User: The target is a nuclease from Herelleviridae sp., possibly one domain of it: MGRPEHYVEGYLVDECRRRGWWTAKFTSPGMRGVPDQIIVTPKRTCFVETKSDVGSVRRQQIRVITMMRRAGAHVYVAHTRADVDAIIEELSTYNQI

The starting nanobody, numbered sequentially along its chain, is: QVQLQESGGGLVQAGGSLRLSCAASGRTFGTYAMGWFRQAPGKEREFVAAIWRSGDKTYDADSVKGRFAISRDNAKNTVYLQMNSLKPEDTAVYYCAAVVAGDESGELLYYDYWGQGTQVTVSS

Where does it sit?

Model: It covers a mostly helical face of the target, including Arg69, Arg70, Asp83, Ala86 and Glu90, and the strand around Tyr76. The nanobody's CDR3 loop supplies most contacts. All structures and binding effects here come from computed models and their scoring, not from measurement.

User: What happens with glutamate in place of Tyr32 in CDR1 and threonine in place of Asp112 in CDR3?

Model: This mutant is inferior to the start by the score. Tyr32 grazes target Glu90, and Asp112 grazes target Arg69 and Tyr76. The mutant has no reliable pose, though an acid near Glu90 could be repelled.

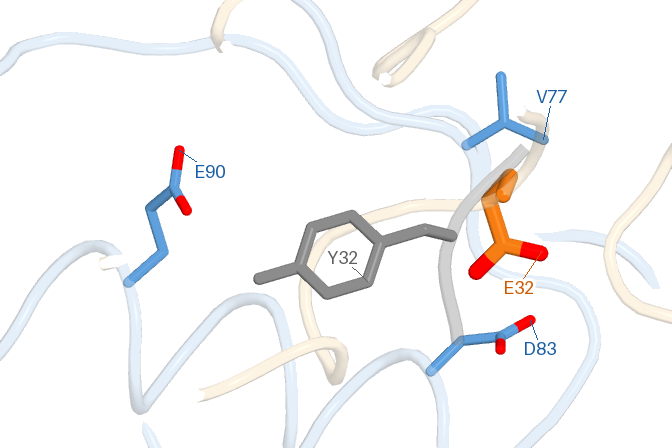
Glu32 overlaid on the earlier pose near target Asp83 and Glu90, with old side chains gray, new ones orange and target residues blue. Each close-up shows one of several predicted models, with close polar atoms joined by dashes; the text counts only contacts that most of the models share.

User: What about arginine in place of Thr31 in CDR1, with alanine in place of Gly102 in CDR3?

Model: The pair is predicted to impair binding. Thr31 rests on target Ala86, and Gly102 brushes target Val77. The mutant's placement is uncertain, leaving the loss unexplained.

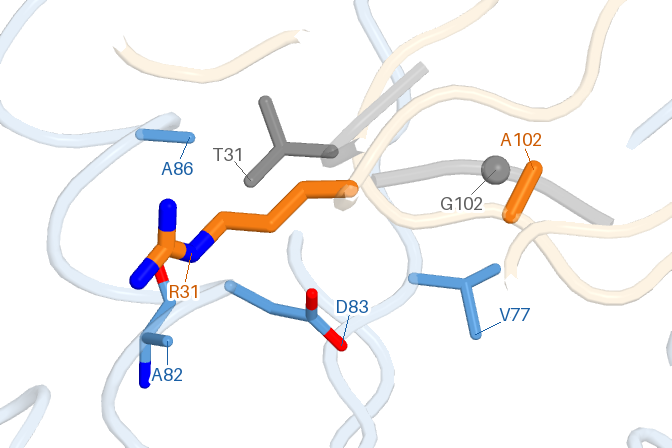
Arg31 and Ala102 with target Val77, Asp83 and Ala86.

User: And phenylalanine in place of Val100 with valine in place of Ala101, both in CDR3?

Model: By the score, that is inferior. Val100 lies against target Tyr76 and Ala86, and Ala101 against target Asp83 and Ile87. Larger side chains may not fit, but there is no dependable pose to check.

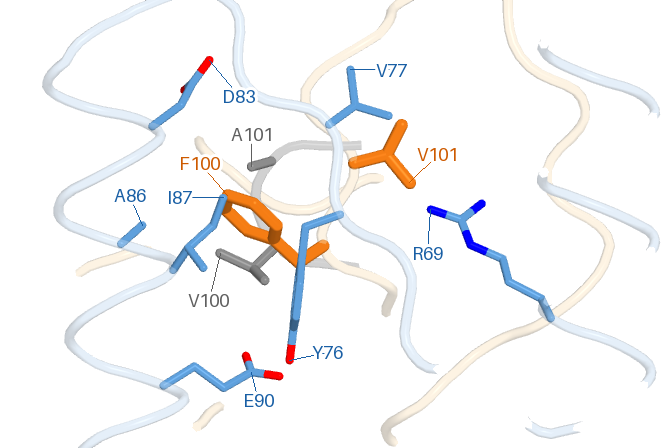
Phe100 and Val101 with target Tyr76, Asp83, Ala86 and Ile87.

User: How does tryptophan in place of Tyr110 in CDR3 fare?

Model: It is predicted to improve binding and becomes the running best. Tyr110 packs against target Ile65 and Arg69. Tryptophan keeps the Ile65 contact and the backbone hydrogen bond to Arg69, and reaches target Ile62 and Val77. Its broader ring probably covers this hydrophobic patch more fully.

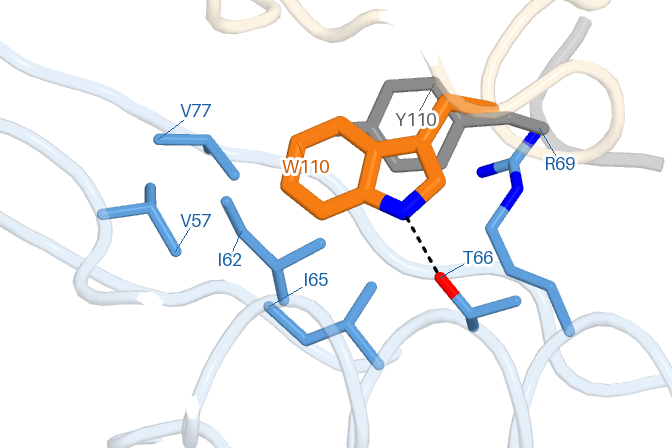
Trp110 with target Ile62, Ile65, Arg69 and Val77.

User: On that design, what about serine in place of Thr31 and glutamate in place of Gly102?

Model: The mutant is far inferior by the score and cannot be placed confidently. Serine lacks a methyl group that may help Thr31 meet target Ala86, while glutamate could put a charge against the nonpolar target Val77.

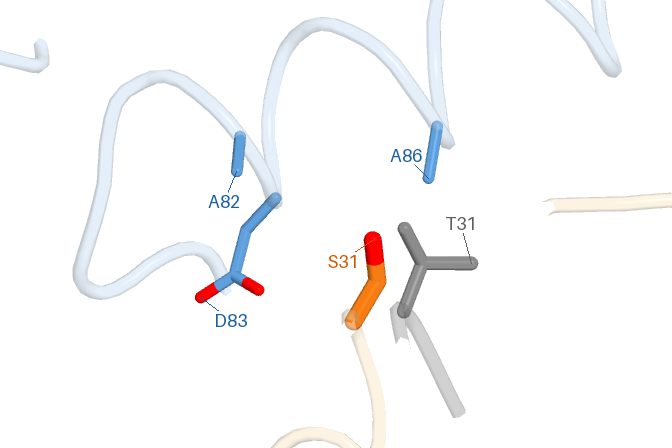
Ser31 with target Ala82, Asp83 and Ala86.

User: Next is threonine in place of Lys57 in CDR2, plus glutamate in place of Asp103, tyrosine in place of Glu107 and phenylalanine in place of Tyr113 in CDR3.

Model: These are predicted to impair binding severely. In the running best, Asp103 hydrogen-bonds to target His79 and the Val57 backbone, and Tyr113 to target Glu90. Glu107 only skims the target, and Lys57 has no steady contact. Losing the Tyr113 hydroxyl may matter, but no trustworthy pose emerges.

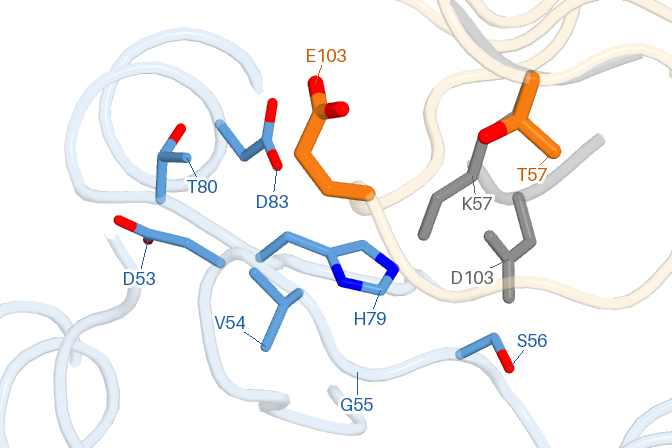
Glu103 and Thr57 overlaid on the earlier pose, with target Ser56, His79 and Asp83.

User: What does aspartate in place of Glu104 in CDR3 do?

Model: It is inferior by the score. Glu104 has no steady contact, whereas aspartate forms a salt bridge with target Arg58. However, Leu109 loses target Arg70 and Trp110 loses target Val77, suggesting the loop shifts at a net cost.

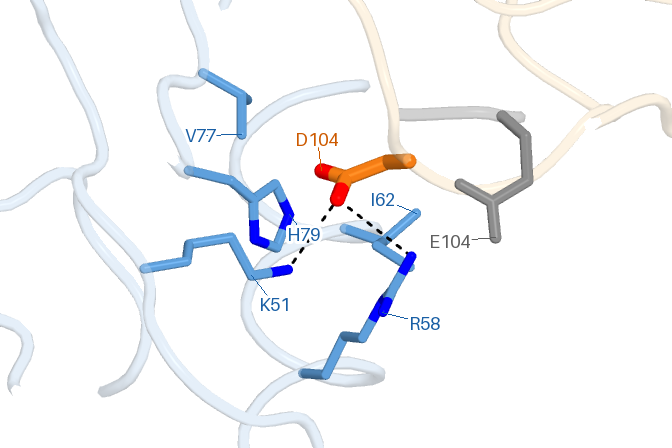
Asp104 with target Arg58, Val77 and His79.

User: Suppose CDR3 has alanine in place of both Val100 and Gly102, serine in place of Asp103 and aspartate in place of Ser105.

Model: Predicted binding is greatly impaired, and the pose is unresolved. Trimming Val100 could weaken its packing on target Ala86 and Ile87, and serine may not keep the hydrogen bonds of Asp103. Gly102 and Ser105 make only glancing contacts.

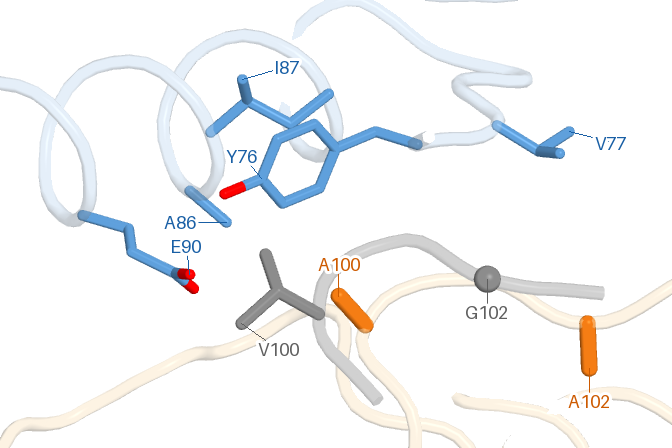
Ala100 and Ala102 with target Val77, Ala86 and Ile87.

User: How about histidine in place of Arg53 in CDR2, with aspartate in place of Val100, leucine in place of Ala101 and asparagine in place of Tyr111 in CDR3?

Model: This is far inferior by the score, with no convincing pose. Arg53 forms a salt bridge with target Asp83 that histidine is unlikely to keep. Charge at 100 and bulk at 101 may also disrupt packing on target Ile87. Tyr111 just brushes target Arg69.

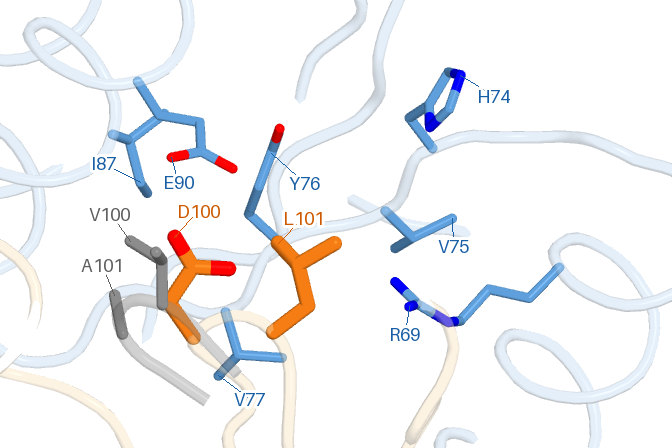
Leu101 and Asp100 overlaid on the earlier pose, with target Tyr76, Ile87 and Glu90.

User: And histidine in place of Gly102 with asparagine in place of Asp112?

Model: The prediction is a large impairment of binding. In the running best, Asp112 forms a salt bridge with target Arg69, despite lying near target Glu90. Neutral asparagine cannot do that, and histidine may crowd target Val77, though the mutant's pose is unreliable.

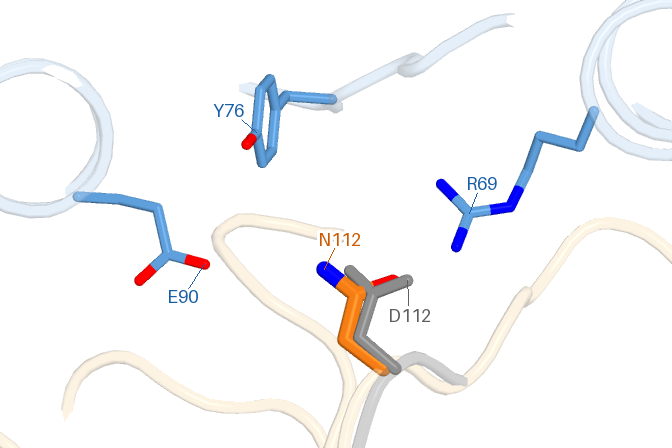
Asn112 overlaid on the earlier pose, with target Arg69, Tyr76 and Glu90.

User: What if asparagine in place of Asp112 comes with phenylalanine in place of Glu107?

Model: That too is far inferior by the score and has no settled pose. Glu107 only skims target Ile62 and Thr66. The shared loss of the Asp112 salt bridge is a plausible cause, although that mutation never appears alone.

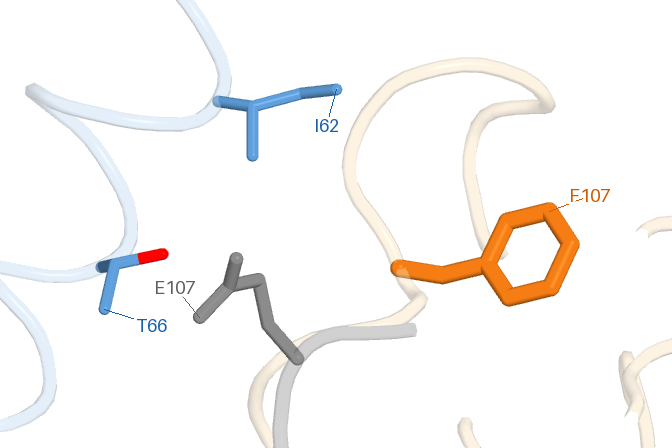
Phe107 overlaid on the earlier pose, with target Ile62 and Thr66.

User: What about arginine in place of Thr31, alanine in place of Gly102 and aspartate in place of Leu109 in CDR3?

Model: Together they are predicted to improve binding, making a new running best. Arg31 keeps the contact with target Ala86 and adds salt bridges to target Glu89 and Glu90 and a hydrogen bond to Thr93. Ala102 packs on target Val77, with their backbones hydrogen-bonded. Asp109 turns leucine's packing on target Arg70 into a salt bridge. Elsewhere, Tyr32 gains a hydrogen bond to target Glu90, while Arg27 loses its bridge to target Glu89 and Asp103 its bond to target His79.

The mutations at 31 and 102 are inferior as a pair on the starting design, so their value seems to depend on Asp109, Trp110 or both.

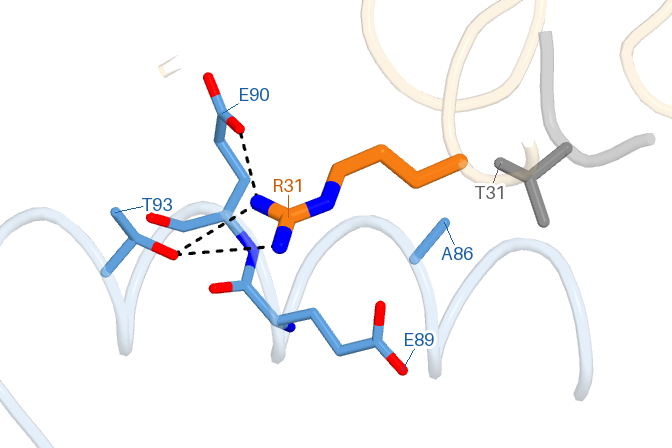
Arg31 with target Ala86, Glu89, Glu90 and Thr93.

User: From there, how do isoleucine in place of Arg53, proline in place of Val100 and phenylalanine in place of Tyr113 fare?

Model: The score rates them far inferior, and no firm pose results. Isoleucine cannot form Arg53's salt bridge with target Asp83, nor phenylalanine Tyr113's hydrogen bonds to target Glu90 and Tyr94. Proline may also distort the loop where Val100 packs.

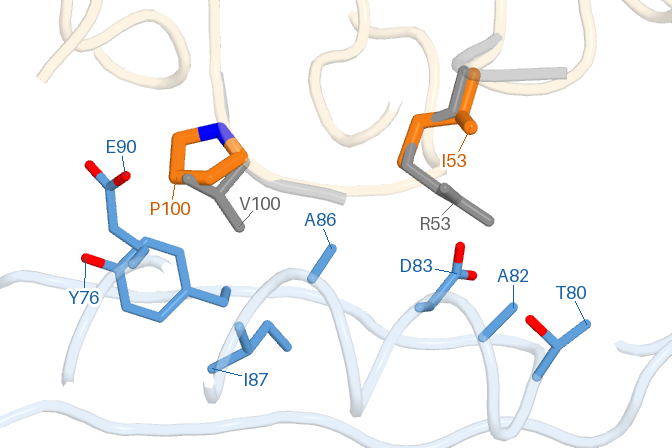
Pro100 and Ile53 overlaid on the earlier pose, with target Tyr76, Asp83 and Ile87.

User: And valine in place of Met34 in CDR1, with aspartate in place of Glu104?

Model: This mutant is superior by the score and is carried forward. Position 34 has no steady target contact either way. Glu104 by now hydrogen-bonds to target His79 and the Val57 backbone, and aspartate keeps both bonds. Trp52 gains packing on target His79 and Ser105 on target Ile62, while Ala102 loses its backbone bond. Since Asp104 alone is inferior on an earlier design, the gain may reflect the changed surroundings or Val34.

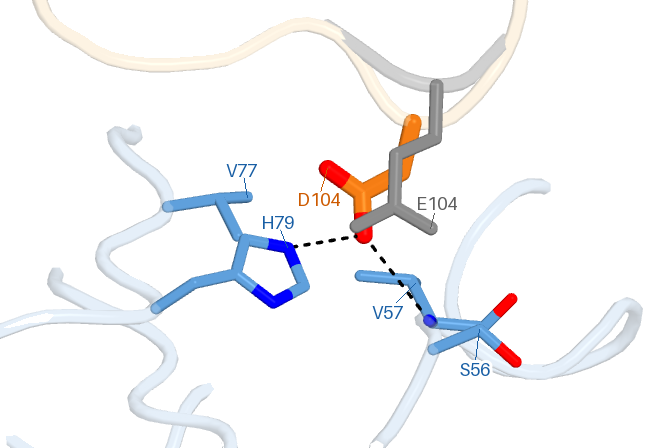
Asp104 with target Ser56, Val57 and His79.

User: What about leucine in place of both Asp103 and Gly106, aspartate in place of Glu107 and phenylalanine in place of Tyr111, all in CDR3?

Model: Predicted binding improves, so this becomes the running best. Unlike Glu107, Asp107 forms a salt bridge with target Arg70. Positions 103 and 106 have no steady contact before or after, and 111 still grazes target Arg69. Ala102 regains its backbone bond, while the new Trp52 and Ser105 contacts disappear. The bridge may explain the gain, but no mutant isolates it.

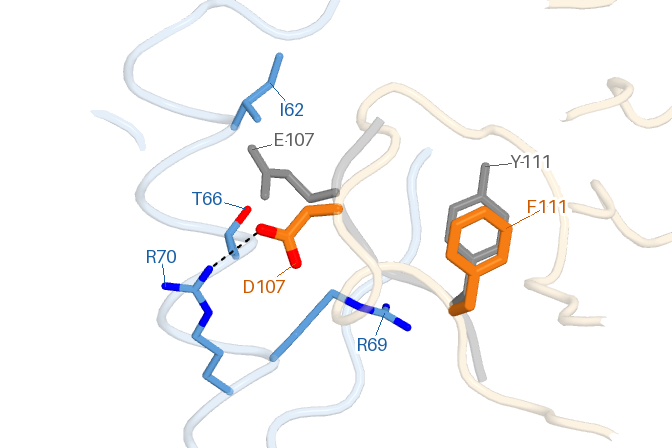
Asp107 and Phe111 with target Thr66, Arg69 and Arg70.

User: And alanine in place of Thr28 with serine in place of Tyr32, both in CDR1?

Model: They are predicted to impair binding. Thr28 brushes target Glu89, and Tyr32 packs on and hydrogen-bonds to target Glu90, but neither replacement holds a contact. Arg31 also loses its salt bridge to Glu90, suggesting that the tyrosine helps position it.

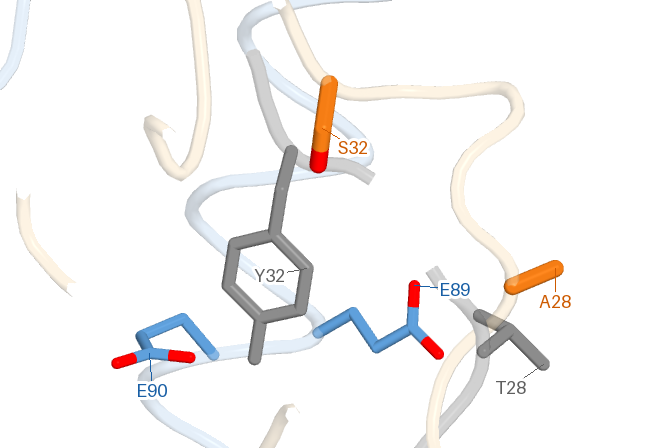
Ser32 and Ala28 with target Glu89 and Glu90.

User: Which design is best overall?

Model: The one carrying Arg31, Val34, Ala102, Leu103, Asp104, Leu106, Asp107, Asp109, Trp110 and Phe111. It is far superior to the start by the score, with a confidently predicted interface: QVQLQESGGGLVQAGGSLRLSCAASGRTFGRYAVGWFRQAPGKEREFVAAIWRSGDKTYDADSVKGRFAISRDNAKNTVYLQMNSLKPEDTAVYYCAAVVAALDSLDLDWFDYWGQGTQVTVSS

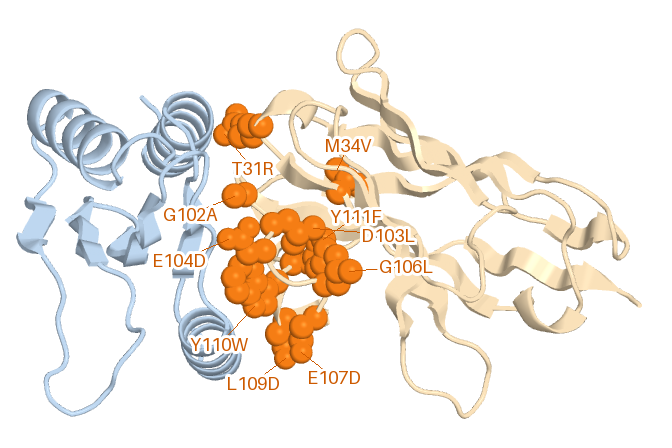
The final complex, with the target pale blue, the nanobody pale orange and side chains that differ from the start as orange spheres.

User: What does this target want from a binder?

Model: The predictions favor a hydrophobic center flanked by complementary charges. Tryptophan at binder position 110 covers target Ile62, Ile65 and Val77, the only gain traced to a single mutation. Compact Val100, Ala101 and Ala102 fit against target Tyr76, Val77, Ala86 and Ile87.

Binder aspartates at 107, 109 and 112 pair with target Arg70 and Arg69, and Asp104 hydrogen-bonds to target His79. On the acidic helix, binder Arg31 meets target Glu89 and Glu90, Arg53 meets Asp83, and Tyr32 and Tyr113 hydrogen-bond to Glu90.

The predictions disfavor bulk or charge at 100 to 102, neutralizing Asp112, and replacing Arg53 or those tyrosines, though all of this rests on combined mutations. A mutation's predicted value can also reverse as the rest of the design changes.